The starting design was an antibody Fv set against the helices of a four-helix bundle protein from an unclassified Chloroflexota bacterium. No assay was involved: every structure and every effect on binding here is a model's prediction.

The target, possibly one domain of a larger protein: MPFRFEGLEIWHKAREFSAHIYEVTAKFPQHELYGLANQMNRASNAVALLIAEGAGLDTNALFNHRLGLAVGETFEVVSGSFLALDRKYLTAEKQAEIYEWGDELARKINAFRNTLR

The starting heavy chain (HC) and light chain (LC): VH: DVQLQESGPSLVKPSQTLSLTCSVTGDPEDSTRWSWIRKFPGNRLEYMGYVFRSGTSKYNPSLKSRISITRDTSKNQYYLDLNSVTTEDTATYYCANYDGDYWGQGTLVTVSA VL: DIVLTQSPATLSVTPGNSVSLSCRASQSVFGDLHWYQQKSHESPRLLIKFVQILQSGIPSRFSGSGSGTDFTLSINSVETEDFGMYFCQQTRTLPRTFGGGTKLEIK

Predicted complex (target, then binder):
């Protein structure tokens, strides 16, 4: 018996996003292990976790609110990629990929939120 | 009501550039990446690459030196250029959104002298 | 590249019977495995995303299962409209790859 969140495309997309962010942050300098790398990893995980948490709530309104928080975490990751670019931890090309991936994920989450109304 | 349509030549000579256009009608609202896929004789499918709405592209490494996928957002079109073709590039070419929800009808391109 | 091996290559079935189509990955693709149907002279049609998520407009007789490296597409009570090619696709690792296909044909 799968959990309700396993049937949500946005949850699968959030997992893909988090895996990508972990690959990127694994290449940051070690002094960022508990700094920027940790913050981006935490935010990227939170997207999937908030979607899963929201799927367990009693109402569409409560679910929608958690999904809004998931969009916020997605934005936090994208913002972190600009900070990483400023510090030359990643290339402009890699930052553009994170930007595009984050934009896509946020759009999909918001499209799903519209179905809850 | 979203439709994708491939267009371009059906015959290309070896060493030339294969150029195809995918025209999109309707509103693919949350689709931000567009792909090209080809099917060889014998039913083998190969994912060629994709382009983001913004123009950033990712390619199959086997094609990286020869392929370009681009987009014109004002025309709702995206383009495939494959350089230096050989008879092994003979295939049916499809455009699709990244998630696979919308596919064109496909266009057969034959590479022969 | 991740190789997807589909078996059997051809599956002959009498309408009304149930079938299972296998897709095996050369390394784990986790749950990033999808199924397409393609009939003669048509474009591929997405049936199932992420192992088990049935797409809109696809009959409930289709279902998917599996994880990691071993995946199954099941068709309960095959109908004549179901005959054609079936492909699995992984999207975990670039390049995205397709299986070699299973032909479902009338017995």
């Amino acid at each position: 018996m799968p959990f309700r969140f396993e049937g949500l495309e946005i949850w699968h997309k959030a997992r893909e996003f988090s895996a990508h962010i972990y690959e990127v942050t694994a290449k940051f300098p070690q002094h960022e292990l508990y700094g920027l790398a940790n913050q981006m990893n935490r935010a990227s995980n939170a997207v999937a976790l908030l979607i899963a948490e929201g799927a367990g709530l009693d109402t569409n309104a409560l679910f929608n609110h958690r999904l809004g928080l998931a969009v916020g975490e997605t934005f936090e990751v994208v913002s972190g990629s600009f900070l990483a670019l400023d510090r030359k931890y990643l290339t402009a090309e890699k930052q553009a990929e994170i930007y595009e991936w984050g934009d896509e994920l946020a759009r999909k989450i918001n499209a799903f939120r519209n179905t809850l109304r | 009501d979203v439709q994708l349509q491939e267009s371009g030549p059906s015959l290309v000579k070896p060493s030339q550039t294969l150029s195809l256009t995918c025209s999109v009608t309707g509103d693919p609202e949350d689709s931000t990446r567009w792909s090209w896929i080809r099917k060889f004789p014998g039913n083998r499918l190969e994912y060629m690459g994709y382009v983001f709405r913004s123009g950033t592209s990712k390619y199959n490494p086997s094609l990286k030196s020869r392929i370009s996928i681009t987009r014109d957002t004002s025309k709702n079109q995206y383009y495939l250029d494959l350089n230096s073709v050989t008879t092994e590039d003979t295939a049916t070419y499809y455009c699709a959104n990244y998630d696979g929800d919308y596919w064109g009808q496909g266009t057969l391109v034959t590479v022969s002298a | 590249d991740i190789v997807l091996t589909q078996s059997p290559a051809t599956l002959s079935v009498t309408p009304g019977n149930s079938v299972s189509l296998s897709c095996r990955a050369s390394q784990s693709v986790f749950g990033d495995l999808h199924w397409y149907q393609q009939k003669s002279h048509e474009s591929p049609r997405l049936l199932i995303k992420f192992v088990q998520i049935l797409q809109s407009g696809i009959p409930s007789r289709f279902s998917g299962s599996g994880s990691g490296t071993d995946f199954t597409l099941s068709i309960n009570s095959v109908e004549t409209e179901d005959f054609g090619m079936y492909f699995c696709q992984q999207t975990r690792t670039l390049p995205r790859t397709f299986g070699g296909g299973t032909k479902l044909e009338i017995k």

Numbering runs sequentially along each chain, not by an antibody scheme, and residues without an HC or LC label belong to the target.

The site was rich in charge. In CDR-H1, HC Thr32 and HC Arg33 met Glu104. In CDR-H2, HC Phe52 and HC Ser54 met Glu100, and HC Lys58 paired with Glu97. HC Asp99 in CDR-H3 bridged Lys13 and Lys108. Framework residue LC Lys49 paired with Glu9, while CDR-L2 lay over Pro2, Gly7, Glu9, His12 and Lys13. Each trial was compared with the incumbent, the best design up to that point.

The first trial was HC Arg33→Lys/Asp99→His. The arginine had formed a salt bridge with Glu104 while sitting near the like-charged Lys13, and the aspartate had paired with Lys13 and Lys108. With both changes, predicted affinity fell sharply. HC Lys33 kept the bridge to Glu104, but HC His99 offered only hydrogen bonds to Lys13 and Glu104. Removing the acid between two lysines was the likelier cost, though the changes were not separated.

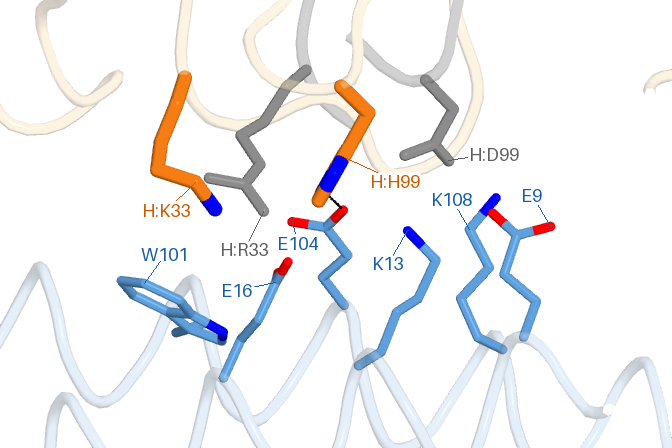
HC Arg33→Lys/Asp99→His near Lys13, Glu104 and Lys108, with old side chains gray, new ones orange and target residues blue. Here and below, any dashes link polar atoms that lie close in one sampled model; the description keeps to bonds found in a majority of the models.

Next, HC Arg33→Tyr/Ser54→His replaced that same arginine and a serine hydrogen-bonded to Glu100. Predicted binding was about level with the incumbent. HC Tyr33 rested against Glu104 and bonded to the Glu100 backbone, while HC His54 reached Tyr99, Glu100 and Asp103. HC Arg53 also gained a salt bridge with Asp103. These additions may have offset the loss of both CDR-H1 polar links to Glu104.

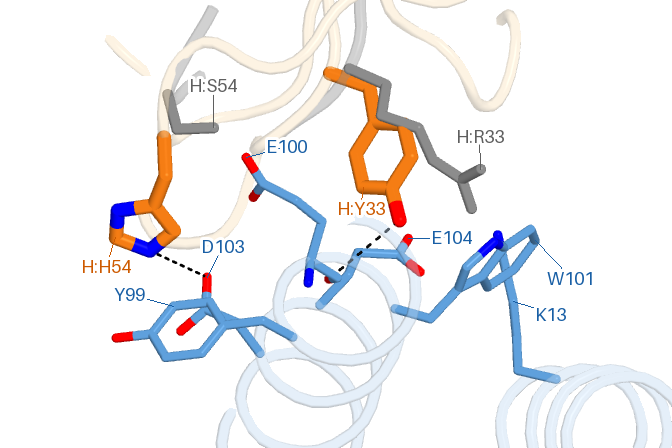
HC Arg33→Tyr/Ser54→His beside Tyr99, Glu100, Asp103 and Glu104.

HC Thr32→Glu altered a residue hydrogen-bonded to Glu104. The change left modelled affinity essentially intact. The glutamate only grazed Lys108, and HC Glu29 picked up a salt bridge with that lysine, perhaps making up for the missing bond.

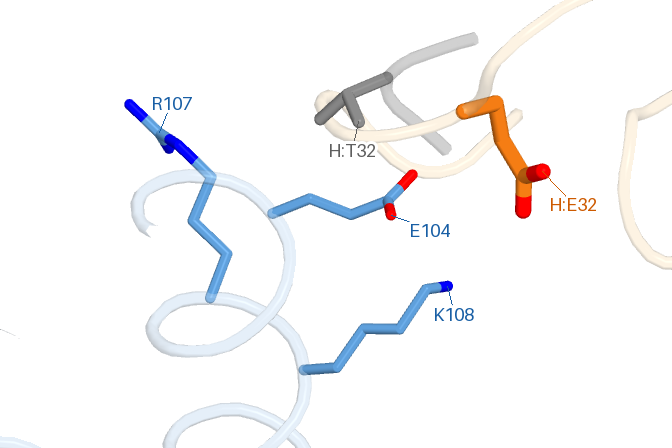
HC Thr32→Glu with Glu104, Arg107 and Lys108.

HC Phe52→Lys exchanged the ring lying against Glu100 for a positive charge. For this variant, predicted affinity declined steeply. The model could not place it reliably, so its contacts are unknown. Lysine looks attractive among glutamates, but the position probably needed a broad packing surface that a flexible, charged chain cannot supply.

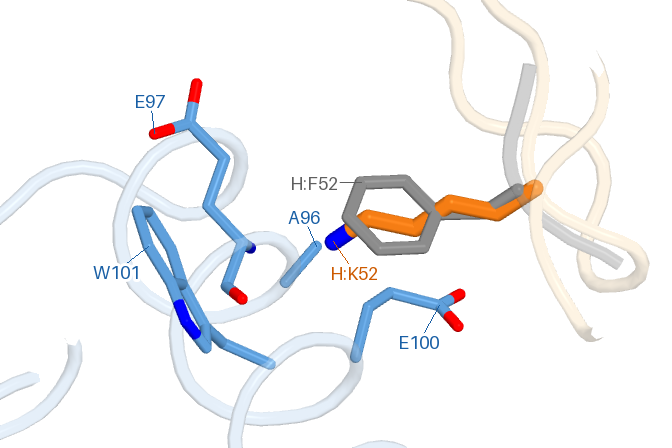
HC Phe52→Lys, laid onto the earlier design's pose, near Glu97, Glu100 and Trp101.

In HC Arg53→Tyr/Ser54→Pro, the arginine had no consistent partner, while the serine bonded to Glu100. Carrying this pair, the binder was expected to lose affinity. HC Tyr53 settled against Glu100, but HC Pro54 made no lasting contact. Proline has neither a hydroxyl nor a backbone NH to donate, which may explain the loss, although it was not tried alone.

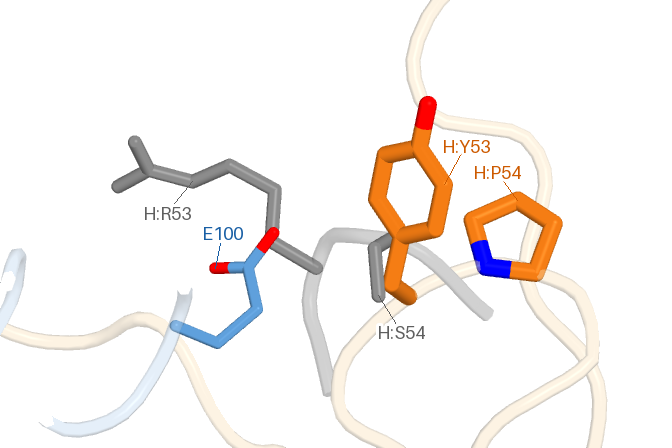
HC Arg53→Tyr/Ser54→Pro at Glu100, with the old binder laid onto the new pose.

HC Asp99→Asn/LC Arg92→Asn changed the lysine-bridging aspartate and a CDR-L3 arginine that brushed Ala19. The prediction was weaker binding than the incumbent's. The pose shifted, HC Asn99 hydrogen-bonded to Lys13 and Glu104, and LC Asn92 had no regular partner. New salt bridges elsewhere, to Arg15 and Glu16, did not make up the difference.

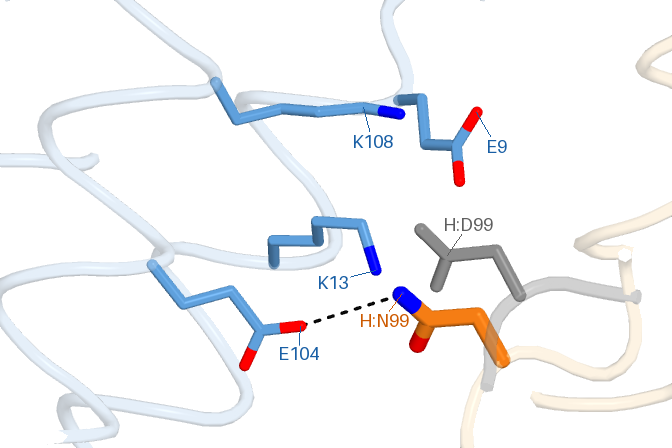
HC Asp99→Asn among Glu9, Lys13, Glu104 and Lys108.

LC Arg92→Asn was then tried alone, again removing the light touch on Ala19. This change spared predicted affinity. The asparagine stayed clear of the target, so the previous loss most likely came from HC Asp99→Asn. An amide matches aspartate's shape but lacks its charge.

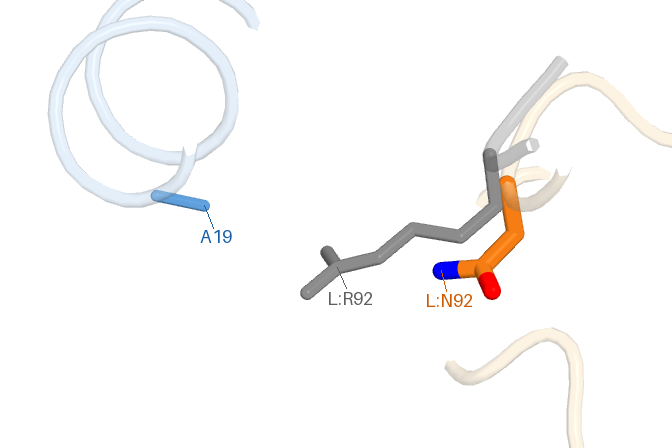
LC Arg92→Asn near Ala19.

HC Arg33→Phe gave up both the salt bridge to Glu104 and the closeness to Lys13. Computed affinity held steady. The ring lay against Glu100, Trp101 and Glu104, although HC Thr32 lost its hydrogen bond. As with tyrosine, aromatic packing and relief from charge repulsion apparently substituted for the ion pair.

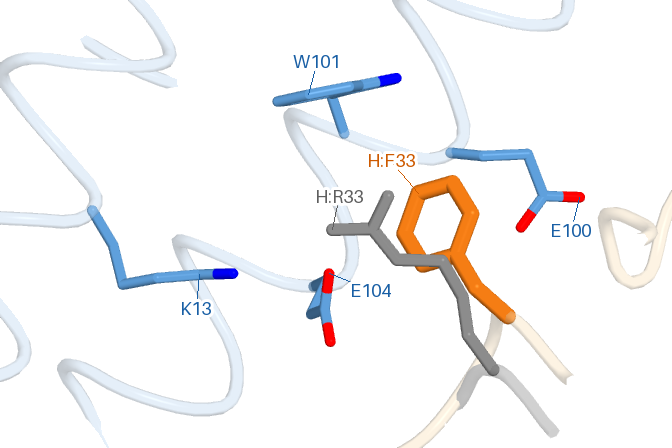
HC Arg33→Phe with Lys13, Glu100, Trp101 and Glu104.

HC Phe52→Trp/Arg53→His replaced the ring on Glu100 and its unengaged neighbour. With these changes, predicted affinity rose, and the variant became the incumbent on which the following trials were built. HC Trp52 spread across Glu97, Glu100 and Trp101, whereas HC His53 merely skimmed Glu100. Glutamates expose nonpolar carbons beneath their charged tips, and a larger ring can cover these along with Trp101. That points to the tryptophan, though no trial isolated it.

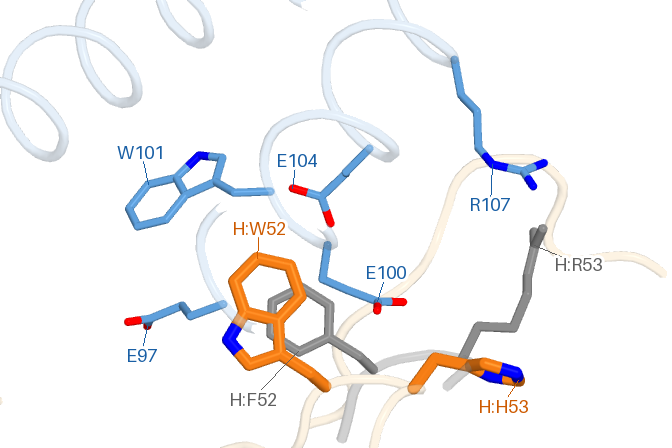
HC Phe52→Trp/Arg53→His beside Glu97, Glu100 and Trp101.

HC Thr32→His returned to the threonine bonded to Glu104. Modelled binding was much the same as the incumbent's. The histidine leaned on Glu100, Asp103 and Glu104, bonding to Asp103 and, through a backbone contact, to Glu104. The contacts do not explain why this richer network brought no gain.

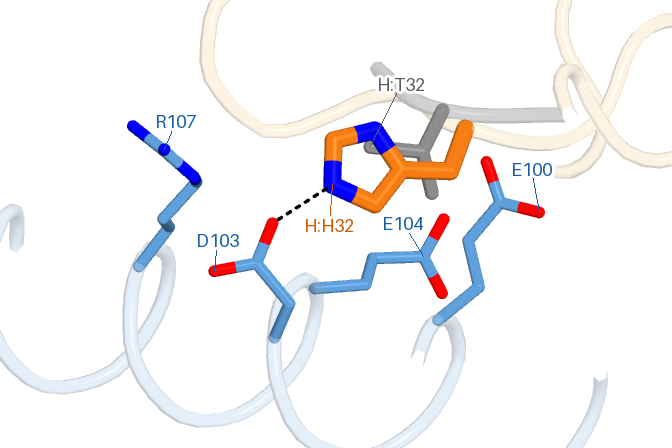
HC Thr32→His with Glu100, Asp103, Glu104 and Arg107.

HC Asp99→Glu lengthened the acid between Lys13 and Lys108 by one carbon. The change compromised predicted affinity. The glutamate kept the bridge to Lys108, lost the one to Lys13 and came close to the like-charged Glu104. Charge alone seemed insufficient, since aspartate's shorter reach was what placed it within range of both lysines.

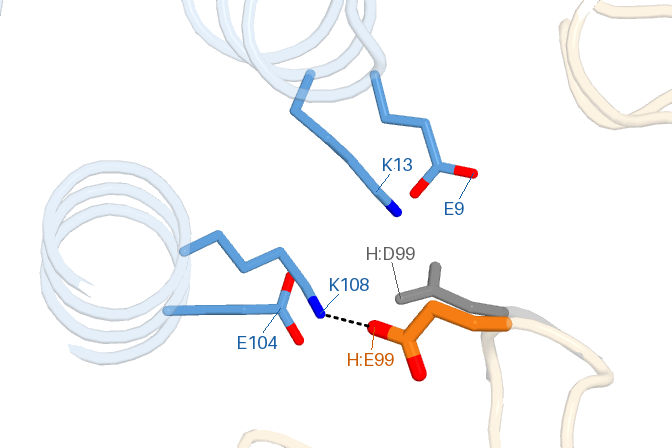
HC Asp99→Glu among Glu9, Lys13, Glu104 and Lys108.

HC Asp30→Gln/His53→Tyr changed an aspartate resting on Lys108 and the histidine at the edge of Glu100. For this variant, expected affinity hardly moved. HC Gln30 touched Ala111 instead, and HC Tyr53 made a backbone hydrogen bond with Glu100, plausibly an even trade of peripheral contacts.

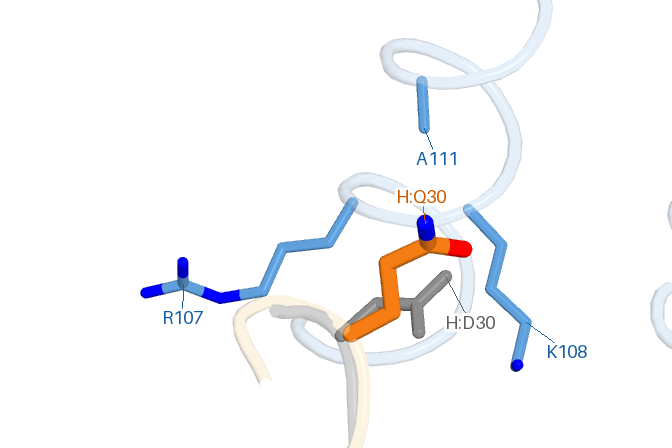
HC Asp30→Gln near Arg107, Lys108 and Ala111.

HC Asp99→Gln put a longer, neutral side chain in place of the acid pairing with Lys13 and Lys108. With this change, predicted affinity fell a long way. The glutamine only brushed Lys13 and Glu104, and a new bond from HC Tyr98 to Glu16 did not rescue it. It appeared to combine asparagine's missing charge with glutamate's excess length.

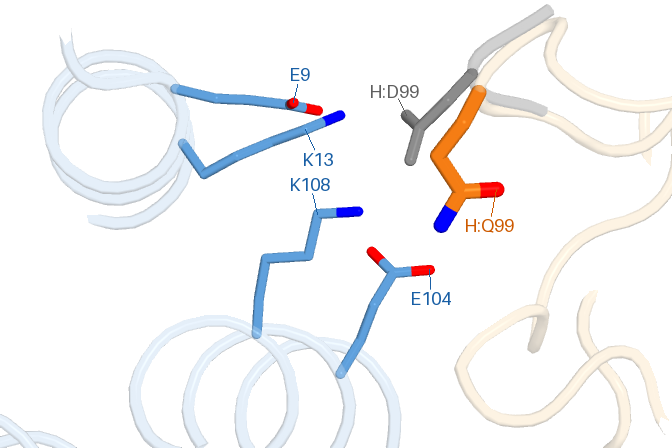
HC Asp99→Gln with Glu9, Lys13, Glu104 and Lys108.

HC Arg33→Leu/Tyr98→Ser removed the salt bridge to Glu104 and a ring in faint contact with Lys13. Predicted binding was much weaker than the incumbent's. Neither new residue engaged the target consistently, and HC Thr32 lost its bond to Glu104. Unlike the aromatics at HC position 33, leucine supplied no replacement packing. Losing the bulky tyrosine may also have unsettled CDR-H3, so the cost cannot be assigned to either change.

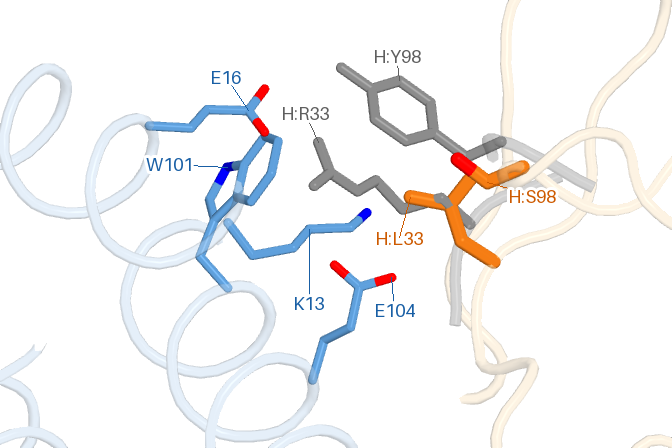
HC Arg33→Leu/Tyr98→Ser near Lys13, Glu16, Trp101 and Glu104.

HC Asp30→Ser shortened the residue lying against Lys108. The change had little effect on computed affinity. Serine made only glancing contact with Glu104, Arg107 and Lys108, suggesting again that this position contributed little.

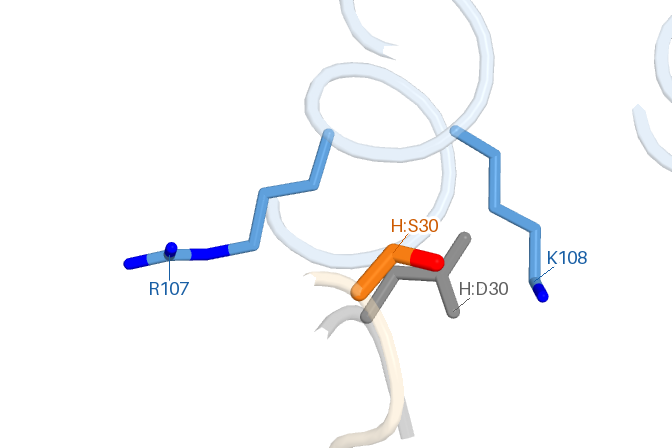
HC Asp30→Ser beside Arg107 and Lys108.

LC Asp32→Phe changed a CDR-L1 residue that had no stable contact with the target. For this variant, predicted affinity improved, and it became the incumbent. The ring lay against Arg15 and Glu16, and LC Phe30 gained a backbone hydrogen bond with Arg15. The phenylalanine probably extended the interface by covering the nonpolar stems of those two long side chains.

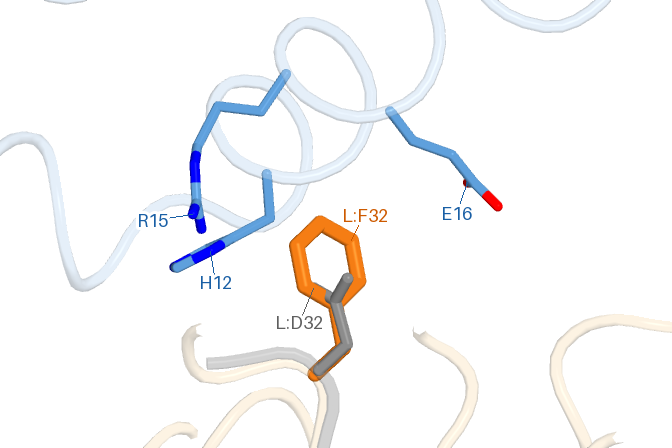
LC Asp32→Phe with His12, Arg15 and Glu16.

That variant was the best overall, carrying HC Phe52→Trp/Arg53→His and LC Asp32→Phe. It was predicted to bind far better than the start, and its interface was modelled with confidence, including a hydrogen bond between HC Trp52 and Glu97.

Its sequence: VH: DVQLQESGPSLVKPSQTLSLTCSVTGDPEDSTRWSWIRKFPGNRLEYMGYVWHSGTSKYNPSLKSRISITRDTSKNQYYLDLNSVTTEDTATYYCANYDGDYWGQGTLVTVSA VL: DIVLTQSPATLSVTPGNSVSLSCRASQSVFGFLHWYQQKSHESPRLLIKFVQILQSGIPSRFSGSGSGTDFTLSINSVETEDFGMYFCQQTRTLPRTFGGGTKLEIK

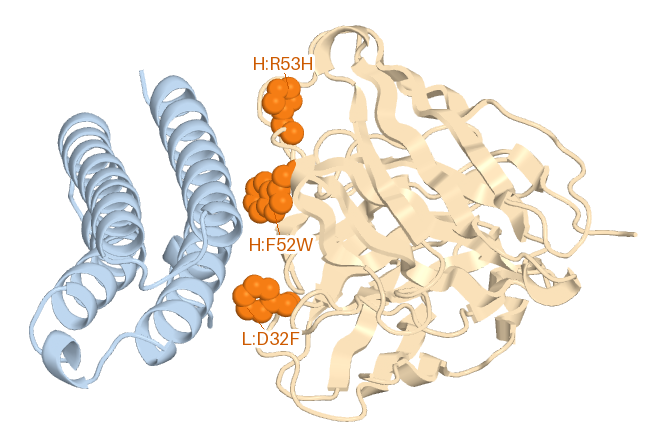
The final complex, with the target pale blue, the binder pale orange and side chains that differ from the start as orange spheres.

For this target, the predictions favor aromatic rings laid over the charged helical surface, around a precisely placed acid. That means aspartate at HC 99 between Lys13 and Lys108, a large aromatic such as tryptophan at HC 52 over Glu97, Glu100 and Trp101, and phenylalanine at LC 32 over Arg15 and Glu16. HC 33 suited either arginine or an aromatic facing Glu104, and HC 54 seemed to prefer a hydrogen-bond donor near Glu100. HC Lys58, LC Lys49 and the CDR-L2 contacts remained in the final interface but were never varied, while HC 30, HC 32 and LC 92 tolerated the substitutions tried. The predictions argue against neutralizing or lengthening HC Asp99 and against lysine at HC 52. Less certainly, because these came in pairs, they also disfavor proline at HC 54 and leucine at HC 33 combined with serine at HC 98.